Engineer: The target is the PUA domain of tRNA-guanine(15) transglycosylase from Methanococcus maripaludis: KYRIVIDSSVEEYARAGKSVYSKFVKDCDPELRPFEEVLVVNSDDELLAYGTTILNGRELMEFDYGVAVTLRGGLK

The starting antibody Fv, numbered sequentially along each of VH and VL, is: VH: QVQLVQSGAEVKKPGASVKVSCKGSGYTFTDHLIHWVRQAPGQRLEWIGEIYPGDRKAKYNQKFKGRVTLTVDISASTAYMELSSLRSEDTAVYYCARMEQEVTPRLDIWGQGTLVTVSS VL: DVVMTQSPLSLPVTPGEPASISCRSSQSLLTSGGFNYLNWYLQKPGQSPQLLIYGASNRASGVPDRFSGSGSGTDFTLKISRVEAEDVGVYYCMQATKIPFTFGQGTKVEIK

Analyst: Every structure and effect on binding here comes from computation rather than experiment.

Engineer: What happens with VH Q101E and VL I99A?

Analyst: The design ranks about the same, so the start remains the current lead. Like the glutamine, VH Glu101 rests against target Tyr21 and hydrogen-bonds to the Gly66 backbone. VL Ala99 still reaches target Tyr65 and adds a backbone hydrogen bond to Asp64, while VH Val103 loses its backbone bond to target Val67.

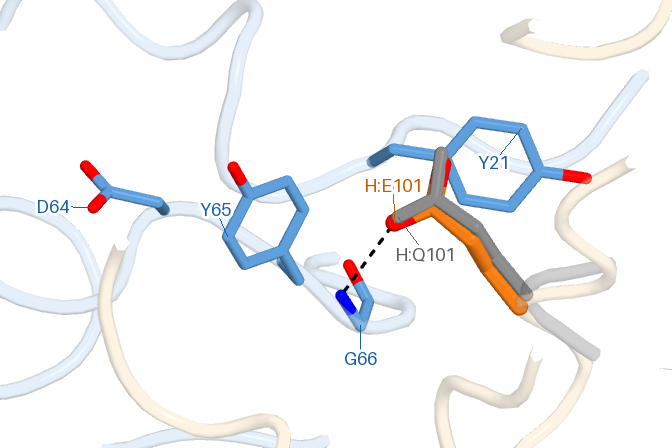
VH Q101E near target Tyr21 and Gly66, with the old side chain gray, the new one orange and target residues blue. The close-ups each come from a single predicted structure, whose polar contacts are dashed; the text goes by what most predictions agree on, which may be fewer bonds.

Engineer: What about VH P105Y with VL S32F?

Analyst: Predicted binding is far weaker. VH Pro105 normally lies against target Tyr65 and Gly66, and VL Ser32 hydrogen-bonds to target Asn56 and Glu59. The variant cannot be placed reliably. Aromatic rings may be too bulky here, but neither swap can be singled out.

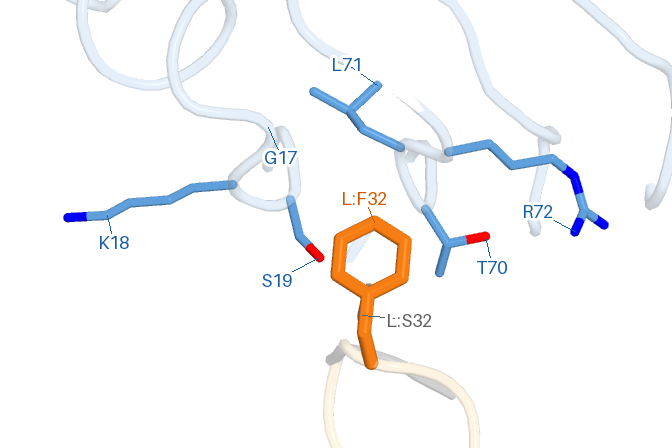
VL S32F, with the old binder laid onto the new pose, near target Lys18, Ser19 and Arg72.

Engineer: And VH D31E with VL G33A?

Analyst: This ranks better and becomes the current lead. VH Glu31 trades the aspartate's hydrogen bond to target Tyr13 for a salt bridge with Lys18. Where glycine only grazes the surface, VL Ala33 sets a methyl group against target Pro34 and Phe35. Either the charge pairing or the nonpolar contact could account for the gain.

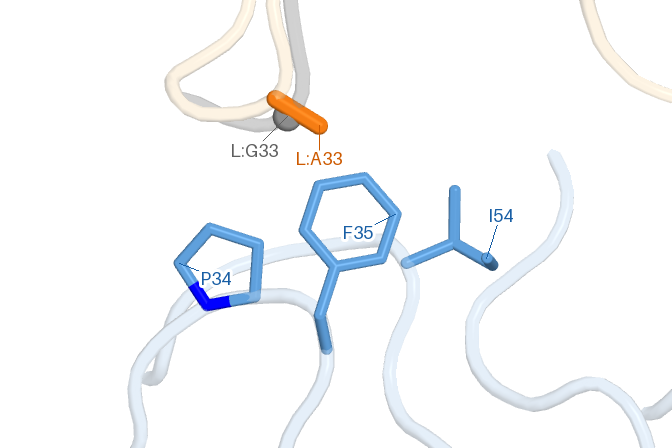
VL G33A beside target Pro34, Phe35 and Ile54.

Engineer: How do VH L33E and VL T97I fare?

Analyst: Predicted affinity falls, so both are dropped. VH Glu33 adds a salt bridge to target Lys23, which the leucine simply leans on, and VL Ile97 meets target Phe63 more fully than threonine. These contacts don't explain the decline, though partly burying a carboxylate can cost more than a salt bridge repays.

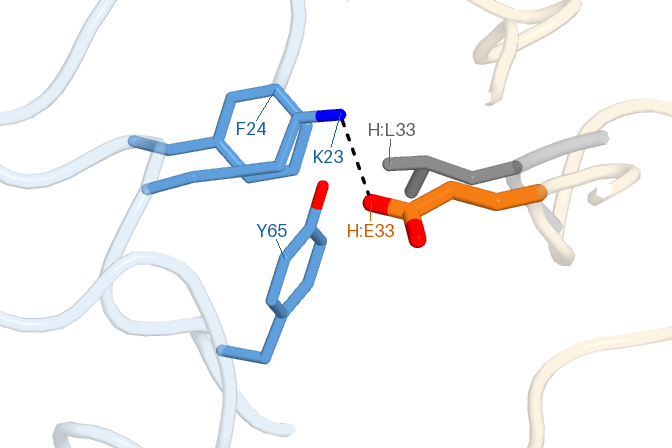
VH L33E with target Lys23, Phe24 and Y65's aromatic side chain.

Engineer: What comes of VH Q101I and VL T31V?

Analyst: They rank far worse, with no dependable binding geometry. In the current lead, VH Gln101 hydrogen-bonds to the target's Gly66 backbone, and VL Thr31 sits against target Leu55 and Phe63. An isoleucine side chain cannot make that bond, which may matter, but the valine could also contribute.

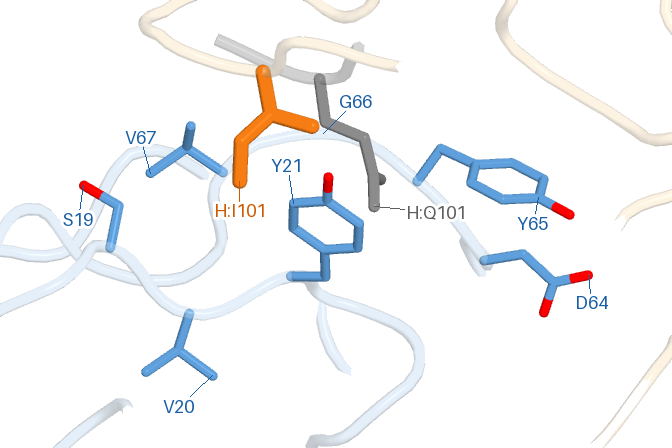
VH Q101I among target Tyr21, Tyr65, Gly66 and Val67.

Engineer: The next step pairs VL A96L with VL T97Y.

Analyst: That is predicted to weaken binding greatly. VL Leu96 only skims target Tyr65, as alanine does, while VL Tyr97 gains contact with target Phe63. Elsewhere, VH Glu50 loses its salt bridge to target Lys23, so the added bulk may disturb how the antibody sits.

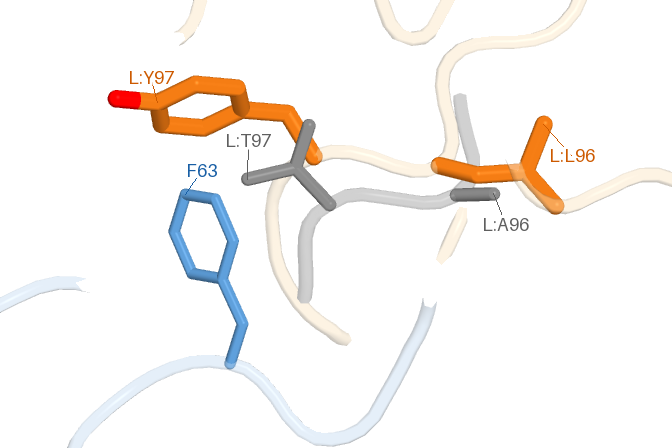
VL T97Y and VL A96L with target Phe63.

Engineer: What about VH Y52F together with VL I99A?

Analyst: Predicted affinity rises, and both swaps join the current lead. Without its hydroxyl, the VH 52 ring keeps target Phe24 and exchanges Val10 for Tyr13, a plausible aromatic fit. VL Ala99 keeps target Tyr65 and again bonds through its backbone to Asp64. VH Asp55 also gains a hydrogen bond to target Ser9. Neither swap appears alone, so the credit stays with the pair.

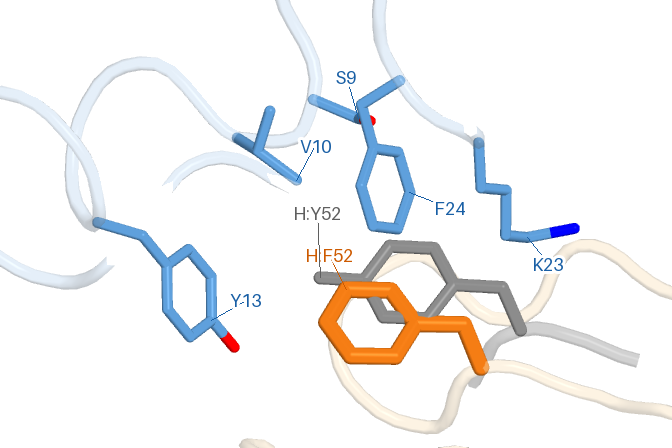
VH Y52F near target Val10, Tyr13 and Phe24.

Engineer: And VH M99I with VL Y37I?

Analyst: The pair ranks far worse. VH Ile99 preserves the methionine's contact with target Tyr65, but VL Ile37 makes no lasting contact where tyrosine covers target Phe63 and Gly66. Losing the ring's reach is the likelier cause, although this step doesn't isolate it.

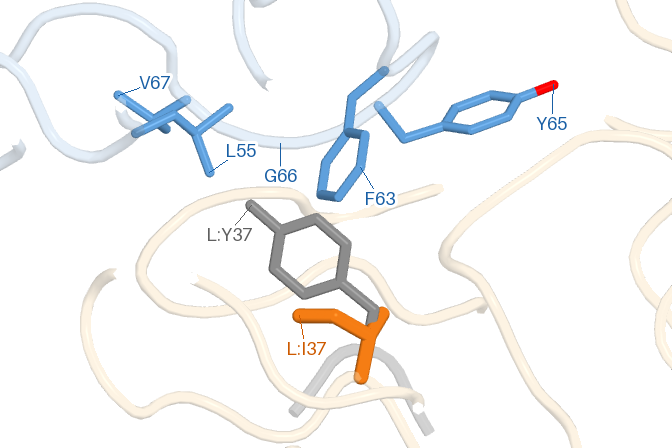
VL Y37I with target Phe63, Tyr65 and Gly66.

Engineer: How about VL T31Y and VL S32E?

Analyst: Predicted binding is about unchanged, and neither is kept. VL Tyr31 retains target Leu55 and Phe63 and adds Glu59. VL Glu32 gains a salt bridge to target Arg33 but gives up serine's side-chain bond to Glu59. With VH His35 also leaving target Tyr65, gains and losses may cancel.

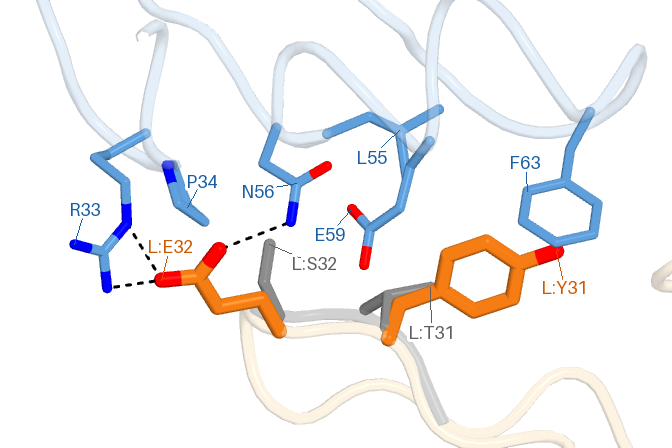
VL S32E and VL T31Y near target Arg33, Leu55, Glu59 and Phe63.

Engineer: What do VH G54E and VL S32A do?

Analyst: They rank about level with the current lead, which stays. VH Glu54 reaches target Tyr13, which glycine hardly meets. VL Ala32 loses the hydroxyl's bonds to target Asn56 and Glu59 but keeps its backbone bond to Glu59. The hydroxyl may be dispensable, or its loss may be offset.

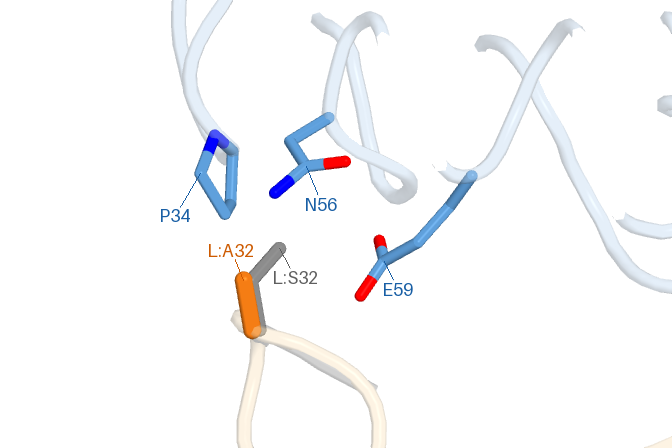
VL S32A beside target Pro34, Asn56 and Glu59.

Engineer: Next are VH F52M and VL K98R.

Analyst: Predicted affinity falls sharply. VL Arg98 turns lysine's contact with target Glu62 into a salt bridge and reaches Phe63. VH Met52, however, keeps target Phe24 while losing Tyr13. Tyrosine and phenylalanine both serve in leads, so the missing ring is a reasonable suspect.

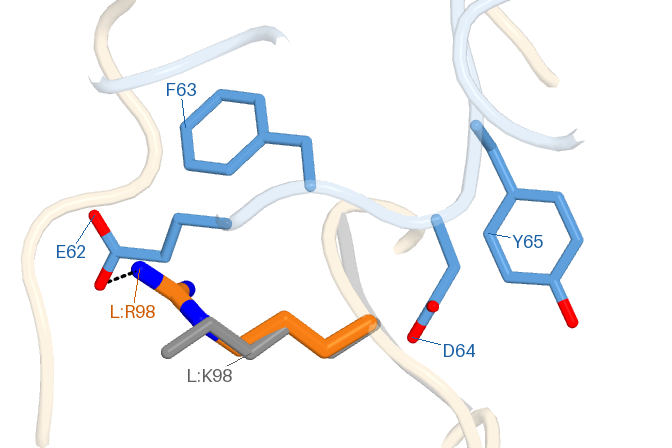
VL K98R near target Glu62 and Phe63.

Engineer: What does VH V103P do alone?

Analyst: It is predicted to strengthen binding and enters the current lead. The valine has no stable target contact by this stage, and proline only brushes target Val67. Its neighbor VH Glu102, though, now settles against target Tyr21 and Val67. Proline restricts the backbone, so it probably helps by shaping CDR-H3.

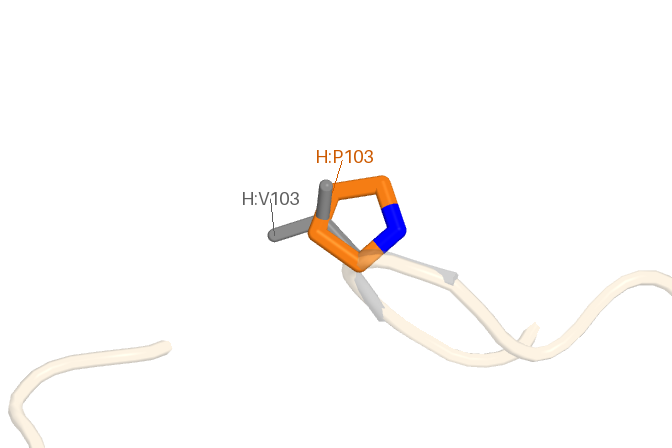
VH V103P, with no target residue close enough to be drawn.

Engineer: And VL A33V?

Analyst: Predicted affinity holds about steady, so alanine stays. Valine adds target Pro34 to alanine's Phe35 and Ile54 contacts, but adjacent VL Ser32 loses its hold on target Pro34 and Asn56. The larger side chain seems to gain at its neighbor's expense.

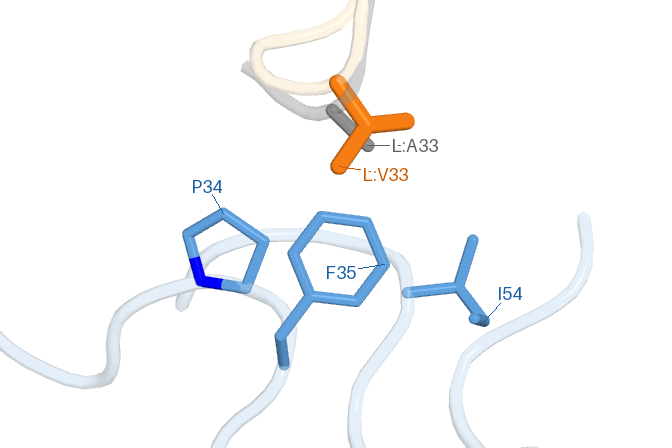
VL A33V beside target Pro34, Phe35 and Ile54.

Engineer: What follows from VH E31D with VL F101I?

Analyst: Predicted binding is slightly stronger, making this the current lead. The restored VH Asp31 keeps glutamate's salt bridge to target Lys18, suggesting either acid serves. VL Ile101 contacts target Tyr65 as phenylalanine does, and VL Thr97 gains a backbone-to-backbone bond with that tyrosine. The small gain can't be assigned to either swap.

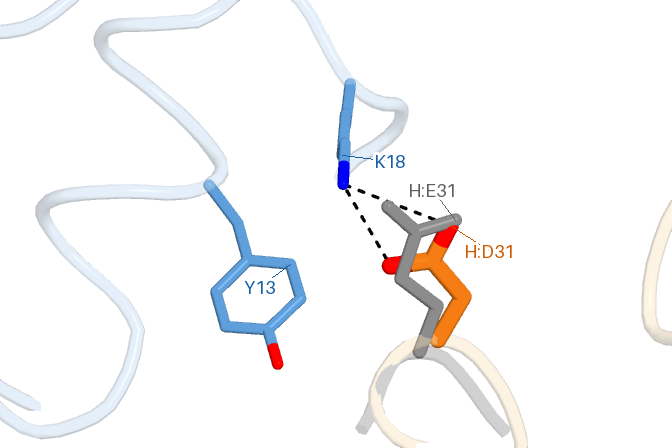
VH E31D with target Tyr13 and Lys18.

Engineer: How do VH T30Q and VH G54Y compare?

Analyst: They rank about the same and aren't carried forward. VH Tyr54 lies against target Val10 and Tyr13 and bonds to the latter's backbone, well beyond glycine's light touch. VH Gln30, meanwhile, loses threonine's backbone bond to target Tyr13, possibly offsetting that.

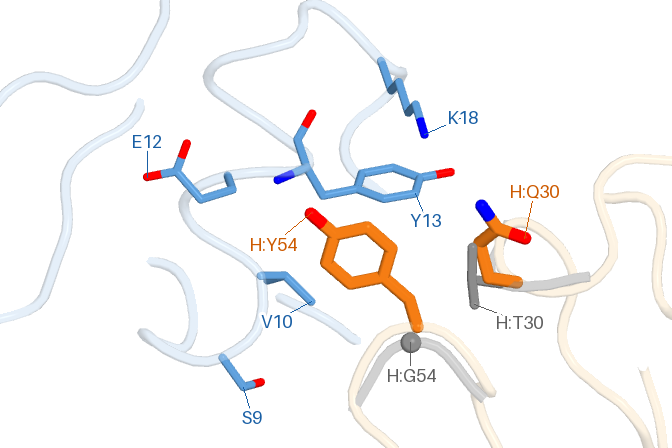
VH G54Y and VH T30Q near target Val10 and Tyr13.

Engineer: What about VL S32P and VL T97L?

Analyst: This step ranks worse. VL Pro32 touches target Pro34, Phe35, Leu55 and Glu59 but makes none of serine's hydrogen bonds; unlike alanine or glutamate, it has no backbone NH to donate. VL Leu97 keeps target Phe63 but loses threonine's backbone bond to Tyr65. Either loss could matter.

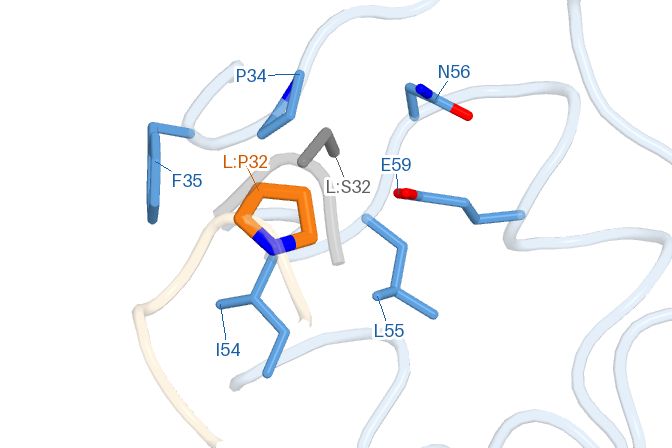
VL S32P among target Pro34, Phe35, Asn56 and Glu59.

Engineer: And VH E102D with VL T97I?

Analyst: Predicted binding hardly moves, so the current lead stands. The shorter VH Asp102 keeps target Val67 but loses glutamate's hydrogen bonds to Ser19 and Tyr21. VL Ile97 stays on target Phe63 without the backbone bond to Tyr65. Gains elsewhere, such as VL Thr31 meeting target Phe63, may compensate.

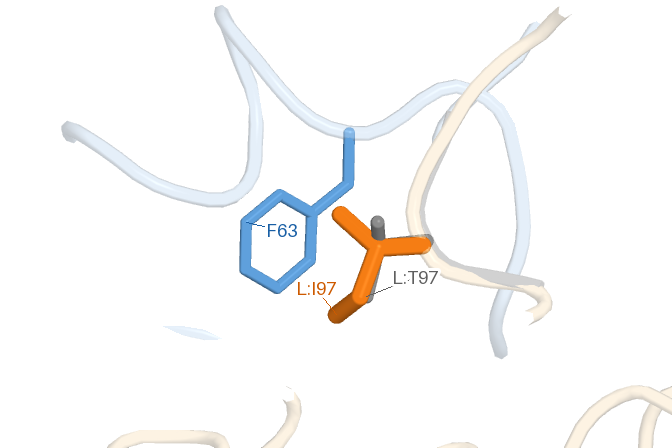
VL T97I beside target Phe63.

Engineer: What happens with VH F52Y and VH K57E?

Analyst: The ranking is about the same, and neither is kept. VH Tyr52 holds target Phe24 and shifts from Tyr13 to Val10. VH Glu57 loses lysine's salt bridge to target Asp7, while VH Asp31 trades its bridge to target Lys18 for a hydrogen bond to Tyr13. Those charge pairs appear replaceable.

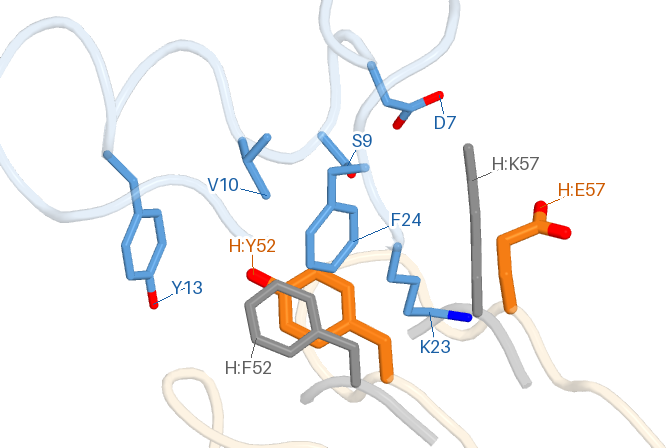
VH F52Y and VH K57E near target Asp7, Val10, Tyr13 and Phe24.

Engineer: Which design ranks best overall?

Analyst: The current lead, which ranks far better than the start and has a confidently predicted interface. It carries VH Y52F and V103P with VL G33A, I99A and F101I: VH: QVQLVQSGAEVKKPGASVKVSCKGSGYTFTDHLIHWVRQAPGQRLEWIGEIFPGDRKAKYNQKFKGRVTLTVDISASTAYMELSSLRSEDTAVYYCARMEQEPTPRLDIWGQGTLVTVSS VL: DVVMTQSPLSLPVTPGEPASISCRSSQSLLTSAGFNYLNWYLQKPGQSPQLLIYGASNRASGVPDRFSGSGSGTDFTLKISRVEAEDVGVYYCMQATKAPITFGQGTKVEIK

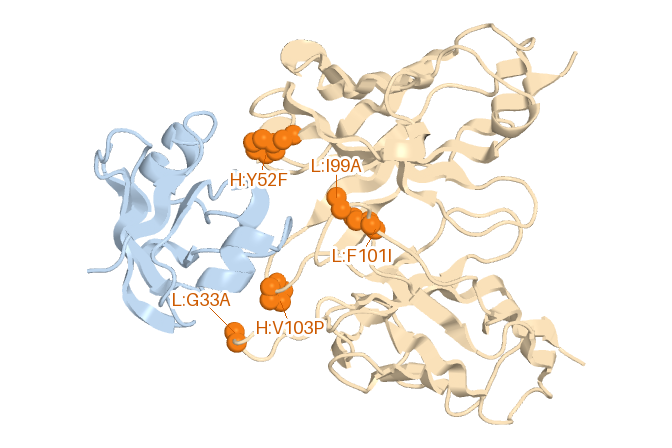
The final complex, with the target pale blue, the binder pale orange and side chains that differ from the start as orange spheres.

Engineer: So what does this target want from a binder?

Analyst: The predictions favor surrounding target Tyr65 with VH Leu33, His35, Met99 and Pro105 and VL Ile101, while VH Glu50 bonds to it and pairs with target Lys23. They favor aromatic rings at VH 52, facing target Phe24, and VL 37, facing target Phe63. CDR-H3 does best with a hydrogen-bonding side chain at VH 101 and proline at VH 103. Alanine suits VL 33 and VL 99, either acid suits VH 31, and VL 32 seems to want its backbone NH free for target Glu59.

Since most swaps come in pairs, the warnings are inferences: avoid large rings at VH 105 and VL 32, proline at VL 32, combined bulk at VL 96 and 97, and an acid at VH 33. An added salt bridge is no guarantee of stronger predicted binding.